# Substitutions in a minibinder against a Pelagibacteraceae DHFR domain

A tryptophan in a helix marks the binding site on this target, a DHFR domain-containing protein from unclassified Pelagibacteraceae. Phenylalanines, tyrosines and several charged residues complete the surface offered to a 70-residue helical minibinder.

Target sequence: MKYTLAFACSQDGFIAKHSKDNPFEWTSKEDQNHLQILISENEWQVMGRTTHELNPNHNRKRIVFSRQSKEIELIKKDIPDQFYFNPDLHQWSDFEKICSGNVLILGGTSVHDFFIYAELVDTIHITIEPHTFNGGVRAFSYINFKDYKPYFLSRNYSYEEKTLNDNGSILISFNKNS

Starting binder sequence: MSEAARAILDLMDRPGLTAEDMSDLLDRLIEIGAPDPELHAGVRRVRRRFPMGEARRVFSRFRRRLDARR

This is the structural model for those sequences.
């Protein structure tokens, strides 16, 4: 089982302009294509409730974090493999019993925090779009965005960078060394 | 592994510790200047023991304390 974190952000480190902002409205086509590749490579998705509700998809296997749920339960009875999961009540072993394959970690900030700070993330993909938001939803709660590169390098990741398009979109990737 | 770090990690393996006890032991790893592999060993002990939300709160305190030493 491997954990991959992926998100797009502004040059100043915001993954959304506000809580109702849908990233598909400002992310590049190249980022969206890369996301589709990651989705095809990962059996399960984990995300917050807001992220799920902004882009529902009945054909995906999803764990949706929700503190309103007591049990691990289907989000809709007729859609298999989509569950509410309360992280205040359950352990990573309970999560891993559901997710038998690779996991794609999607937003938002709180979900990023759960996996990054538990040191569970094997690969991180960050698309930096050529926009400056000057505020919004942060990519990380506790990592200063301008320090993200030394943060992960000091935690046994190697990094690479790739230009995605002629408009200034850049893909940053961190892979955890063995 | 230093002898001090080994002792702290052994204490973290005892049964019946609360999340606050584990936070205190992670703080002690920071105080002795434990290198990253020893800090990671402490993090793994917390992760295996508590619900994800409770462990996250321990990790939030740990990261704040670790960053404050820089």
């Amino acid at each position: 089982m491997k954990y991959t974190l992926a998100f797009a952000c502004s040059q100043d480190g915001f993954i959304a302009k506000h809580s109702k902002d849908n990233p598909f409205e400002w992310t590049s086509k190249e980022d969206q294509n890369h996301l589709q590749i990651l989705i095809s490579e990962n059996e399960w998705q984990v995300m917050g409730r807001t992220t799920h509700e902004l882009n529902p998809n009945h054909n995906r296997k999803r764990i949706v974090f929700s503190r309103q749920s007591k049990e691990i339960e289907l989000i809709k009875k007729d859609i298999p493999d989509q569950f509410y999961f309360n992280p205040d009540l359950h352990q990573w072993s309970d999560f891993e019993k559901i997710c038998s394959g690779n996991v794609l970690i999607l937003g938002g900030t709180s979900v990023h925090d759960f996996f990054i700070y538990a040191e569970l993330v094997d690969t991180i993909h960050i698309t930096i779009e050529p926009h400056t938001f000057n505020g919004g939803v942060r990519a990380f709660s506790y990592i200063n965005f301008k320090d993200y590169k030394p943060y992960f390098l000091s935690r046994n990741y190697s990094y690479e960078e790739k230009t995605l398009n002629d408009n200034g979109s850049i893909l940053i990737s961190f892979n955890k060394n063995s | 592994m230093s002898e001090a770090a080994r002792a702290i990690l052994d204490l973290m393996d005892r049964p019946g510790l609360t999340a606050e006890d584990m936070s205190d032991l992670l703080d002690r790893l920071i105080e002795i200047g434990a290198p990253d592999p020893e800090l990671h060993a402490g993090v793994r002990r917390v992760r295996r023991r508590f619900p994800m939300g409770e462990a996250r709160r321990v990790f939030s305190r740990f990261r704040r304390r670790l960053d404050a030493r820089r």

All structures and effects on binding described here are computed, so they are plausible estimates and not measurements. Each design is built from and compared with the current lead, initially the starting binder.

## Design 1: R63->E

Binder R63, in helix 4, rests against target Y117. Replacing it with glutamate is predicted to destabilize the complex severely. The model finds no reliable placement for this variant, though an acid may be poorly suited to a position near target E119.

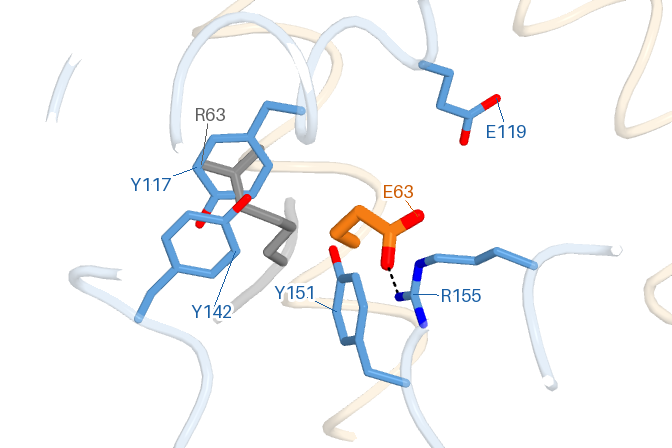
R63->E, with the old side chain gray, the new one orange, and target residues including Y117, E119 and R155 blue. Dashes in these pictures mark polar contacts in a single prediction; some don't hold up in repeat predictions, and the text doesn't count them.

## Design 2: D36->Y and F59->M

Binder D36, in helix 3, grazes target S154, while F59, in helix 4, lies on target Y117 and A118. With tyrosine and methionine in their places, predicted binding is essentially unchanged, and the lead stays.

Y36 hydrogen-bonds to target E119 and K176, and M59 keeps the phenylalanine's partners. The substitutions may each be neutral, or they may cancel.

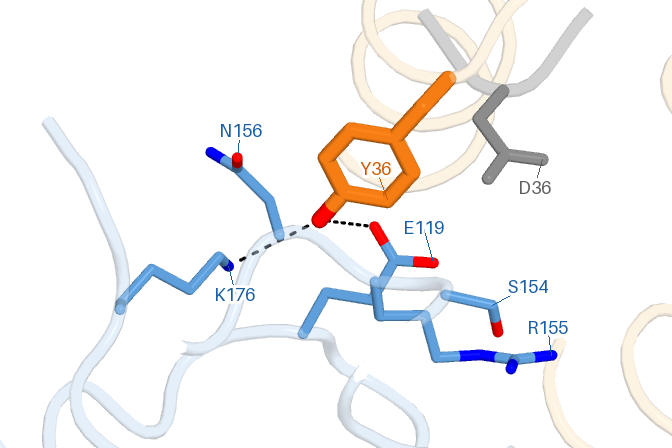
D36->Y beside target E119, S154 and K176.

## Design 3: G53->L and A55->Y

Two small residues in binder helix 4 are enlarged: G53, whose backbone hydrogen-bonds to that of target P87, and A55, which touches target W92. The design comes out behind in the prediction, with no dependable bound arrangement. Crowding is plausible, but either substitution could be responsible.

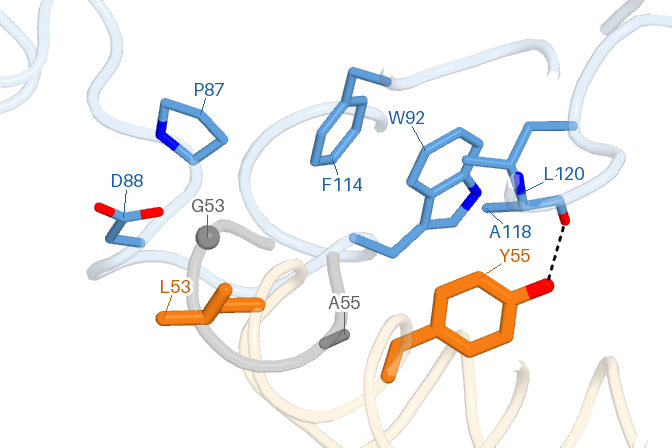
G53->L and A55->Y near target P87, D88 and W92.

## Design 4: R63->H

Histidine replaces binder R63, the neighbor of target Y117. Predicted binding is greatly improved, and this becomes the current lead.

H63 hydrogen-bonds to the target's Y117 backbone and to R155, fitting against both residues and E119. A compact, largely neutral ring that can donate and accept hydrogen bonds probably suits this mixed-charge patch better than arginine or glutamate.

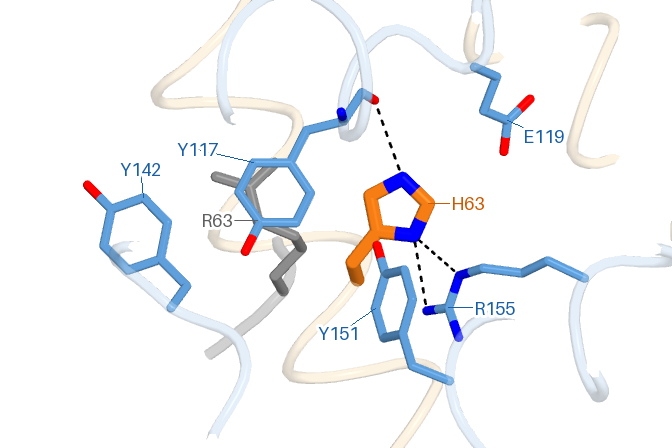
R63->H among target Y117, E119 and R155.

## Design 5: R47->G and F62->K

Binder R47, in helix 3, lies against target W92 and L120 and hydrogen-bonds to the A118 backbone. Binder F62, in helix 4, only brushes target E119. Changing them to glycine and lysine is computed to be highly unfavorable.

No trustworthy complex emerges. Glycine removes the arginine's contacts and may loosen the helix, although K62 could contribute too.

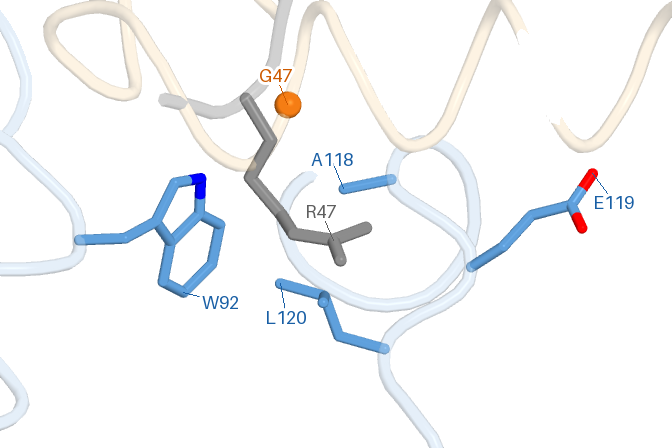
R47->G near target W92, A118 and L120.

## Design 6: P51->S and M52->W

The binder's loop residue P51 touches target L89. Next to it, M52 in helix 4 nestles among target F65, F85, P87, Q91, W92 and F114, with backbone hydrogen bonds to P87 and H90. The serine and tryptophan variant comes out far behind in the prediction.

S51 bonds to the backbone of target D88, but W52 loses target F65, F85, Q91 and the H90 bond. Binder G53 also loses its bond to target P87. The indole may be too bulky for the pocket, though its effect cannot be separated from removing proline.

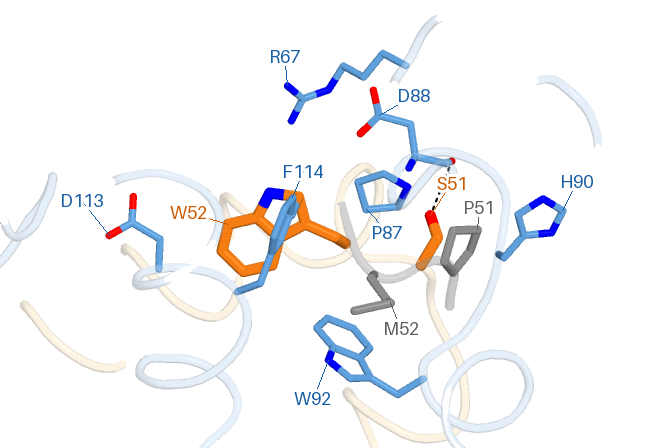
P51->S and M52->W with target P87, D88, W92 and F114.

## Design 7: V43->H and R70->W

Binder V43, in helix 3, contacts target E119, and the terminal R70 hydrogen-bonds to the backbone of target S154. Substituting histidine and tryptophan is expected to reduce affinity sharply.

H43 still meets E119, whereas W70 makes no lasting target contact. These modest differences do not readily explain so large a loss.

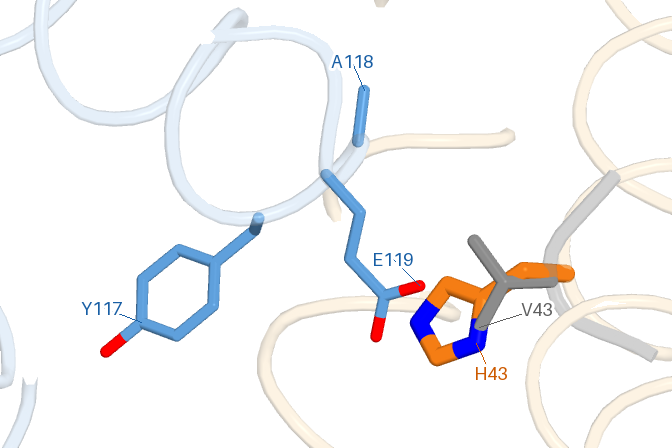
V43->H facing target Y117, A118 and E119.

## Design 8: D36->Y

Binder D36, in marginal contact with target S154, now becomes tyrosine alone. This is predicted to stabilize the complex, and the current lead now carries Y36 and H63.

The longer side chain hydrogen-bonds to target E119 and K176 and lies against R155 and N156, probably engaging surface that aspartate cannot reach. Design 2 had M59 and lacked H63, and either difference might account for its neutral result.

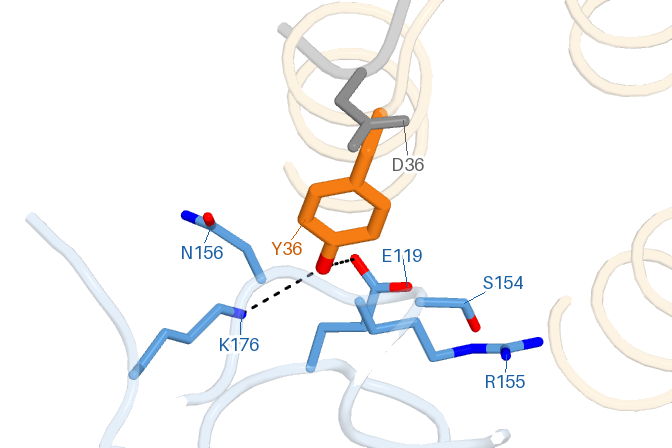
D36->Y with target E119, R155, N156 and K176.

## Design 9: R49->Q and R70->L

Binder R49, in helix 3, skims target Q91. In this lead, binder R70 hydrogen-bonds to target S154 but sits near the similarly charged R155. Glutamine and leucine leave predicted binding about the same and are not retained.

Both new side chains make only glancing contact, suggesting peripheral positions. At 70, relief of repulsion might offset the lost bond.

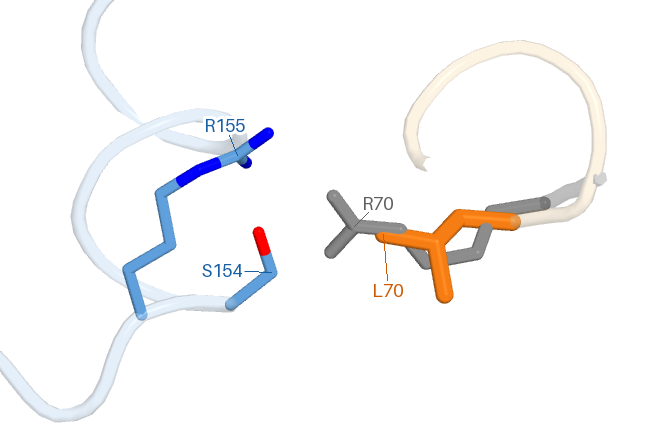
R70->L beside target S154 and R155.

## Design 10: H63->E

Glutamate replaces binder H63, which now hydrogen-bonds to target Y151 as well as R155 and the Y117 backbone. Predicted binding is reduced.

E63 keeps a bond to Y151 and forms a salt bridge with R155, but the backbone bond disappears, and binder D67 loses its own bridge to R155. Charged glutamate cannot donate to a backbone carbonyl and may be repelled by target E119, consistent with design 1.

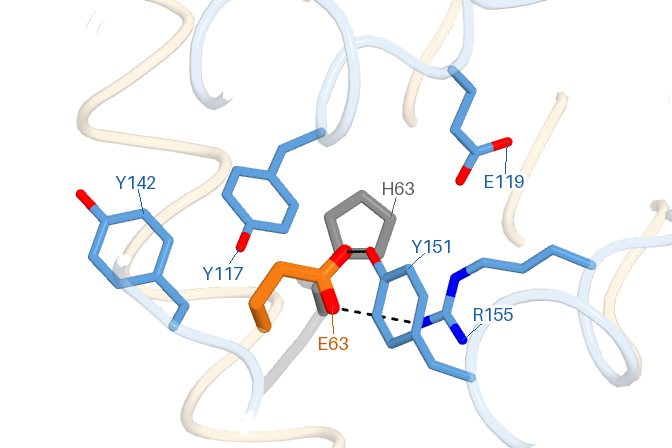
H63->E among target Y117, E119, Y151 and R155.

## Design 11: R47->W

Binder R47, which spans target W92 and L120 and bonds to the A118 backbone, becomes tryptophan. The substitution is computed to be strongly unfavorable.

W47 still touches W92 and L120 but lacks the hydrogen bond. Nonpolar contact alone therefore seems insufficient: arginine supplies both a flexible hydrocarbon stem and a polar tip that reaches the backbone.

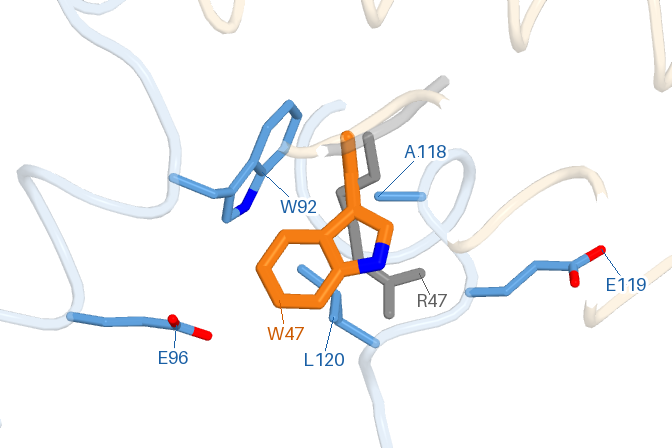
R47->W against target W92, A118 and L120.

## Design 12: M52->V and R56->Y

Binder M52 occupies the aromatic pocket. One helical turn along, R56 touches target F114, forms a salt bridge with D113 and bonds to S110, but lies near the positive target R67. Valine and tyrosine together are expected to enhance affinity, and both join the current lead.

V52 retains the backbone bonds and all of methionine's pocket partners except F65. Y56 spreads across target D113, F114, Y117 and Y142. Aromatic packing and reduced repulsion may outweigh the lost salt bridge, but neither substitution is tested alone.

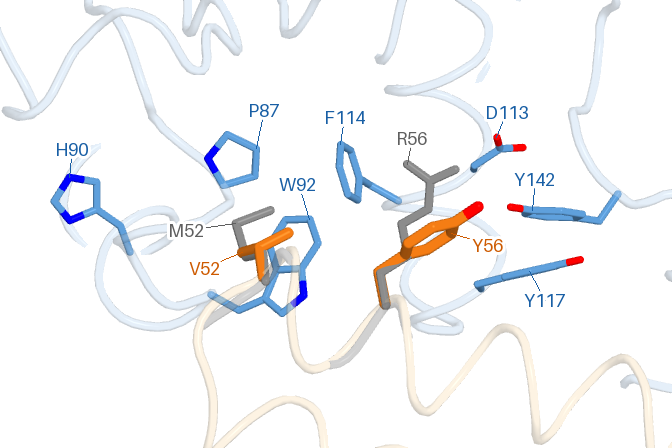
M52->V and R56->Y with target W92, F114, Y117 and Y142.

## Design 13: S60->A

Binder S60, in helix 4, touches target Y117 and Y142. Alanine comes out roughly level in the prediction, so serine stays. A60 contacts only Y117, suggesting that the hydroxyl adds little.

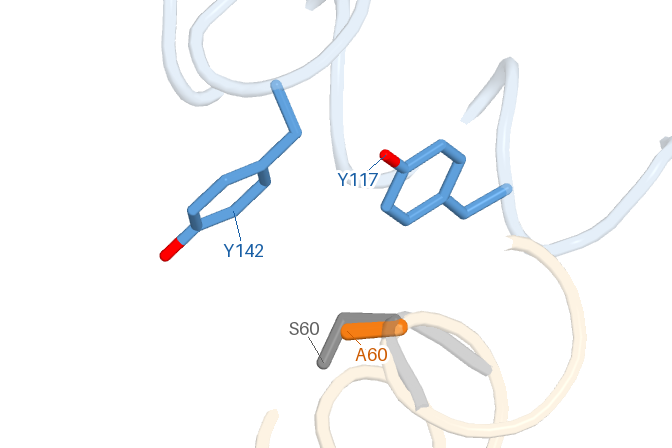
S60->A beside target Y117 and Y142.

## Design 14: R49->A

Binder R49, at the fringe of target Q91, is shortened to alanine. No appreciable change in affinity is expected, and the lead stands. Like arginine and glutamine, alanine scarcely meets Q91, so this side chain probably matters little to the interface.

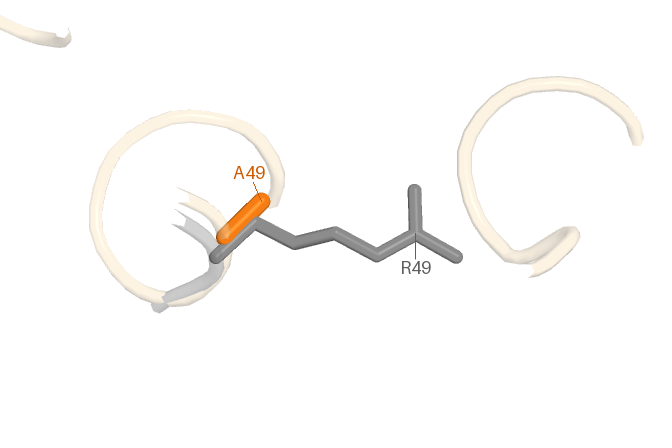
R49->A, with no target residue close enough to be drawn.

## Design 15: V52->S

Serine replaces binder V52 in the pocket lined by target F85, P87, W92 and F114. This is predicted to destabilize the complex greatly, and the binder's placement becomes uncertain. A small polar group likely underfills the pocket and sheds water without compensation, whereas valine and methionine supply nonpolar surface.

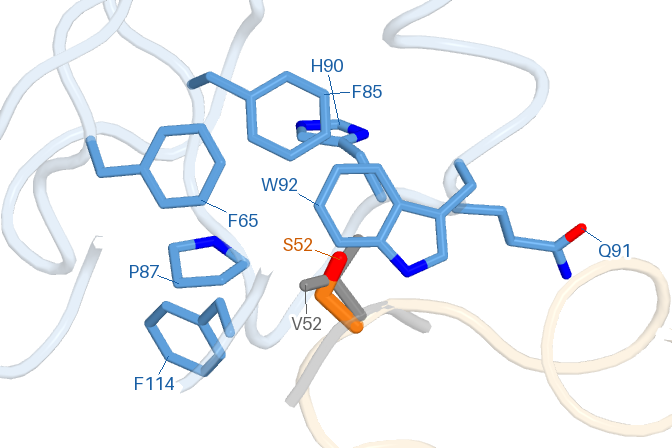
V52->S laid onto the earlier design's pose, amid target F85, P87, W92 and F114.

## Design 16: Y36->S

Binder Y36, which bonds to target E119 and K176 and leans on R155 and N156, becomes serine. The variant comes out behind in the prediction. S36 makes no persistent target contact, implying that a hydroxyl needs the ring's reach and packing to help here.

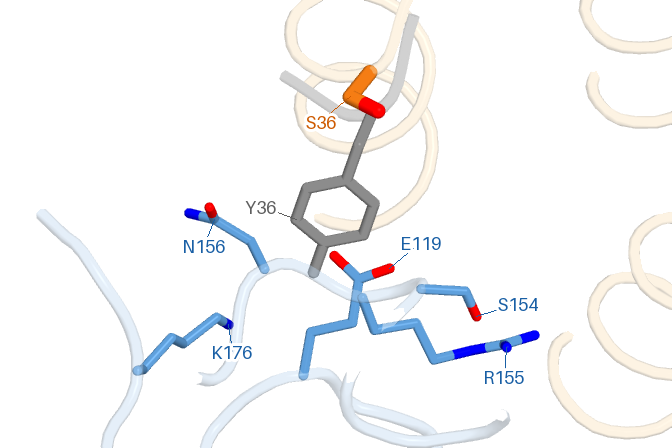
Y36->S near target E119, R155, N156 and K176.

## The final design and what the target wants

Design 12 is the best overall and comes out far ahead of the start in the prediction. It carries D36->Y, M52->V, R56->Y and R63->H.

Final binder sequence: MSEAARAILDLMDRPGLTAEDMSDLLDRLIEIGAPYPELHAGVRRVRRRFPVGEAYRVFSRFHRRLDARR

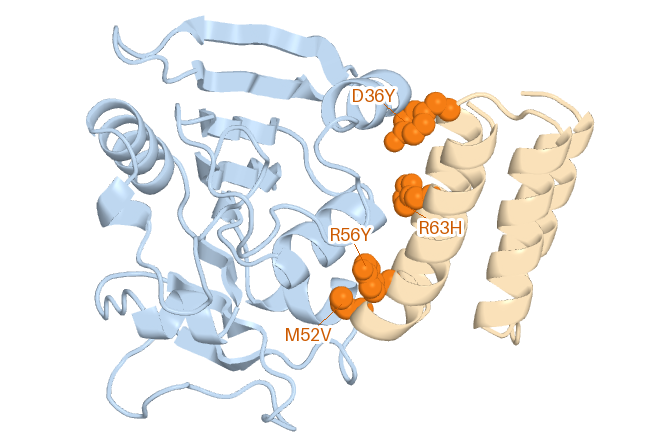
The whole final complex, with the target pale blue, the binder pale orange, and side chains that differ from the start as orange spheres.

The predictions favor a moderately sized hydrophobic residue at binder position 52, in the pocket by target W92 and F114, with backbone hydrogen bonds to the target's P87 and H90. Valine paired with tyrosine at 56 fares best. Around this core they favor side chains that both pack and hydrogen-bond: arginine at 47 for the target's A118 backbone, histidine at 63 for its Y117 backbone and R155, and tyrosine at 36 for its E119 and K176. Binder positions 49 and 60 tolerate the smaller residues tried.

The predictions disfavor serine at 52 or 36, glutamate at 63 and tryptophan at 47. Added bulk at 43, 52, 53 or 55 and glycine at 47 also look best avoided, although that evidence comes only from paired substitutions.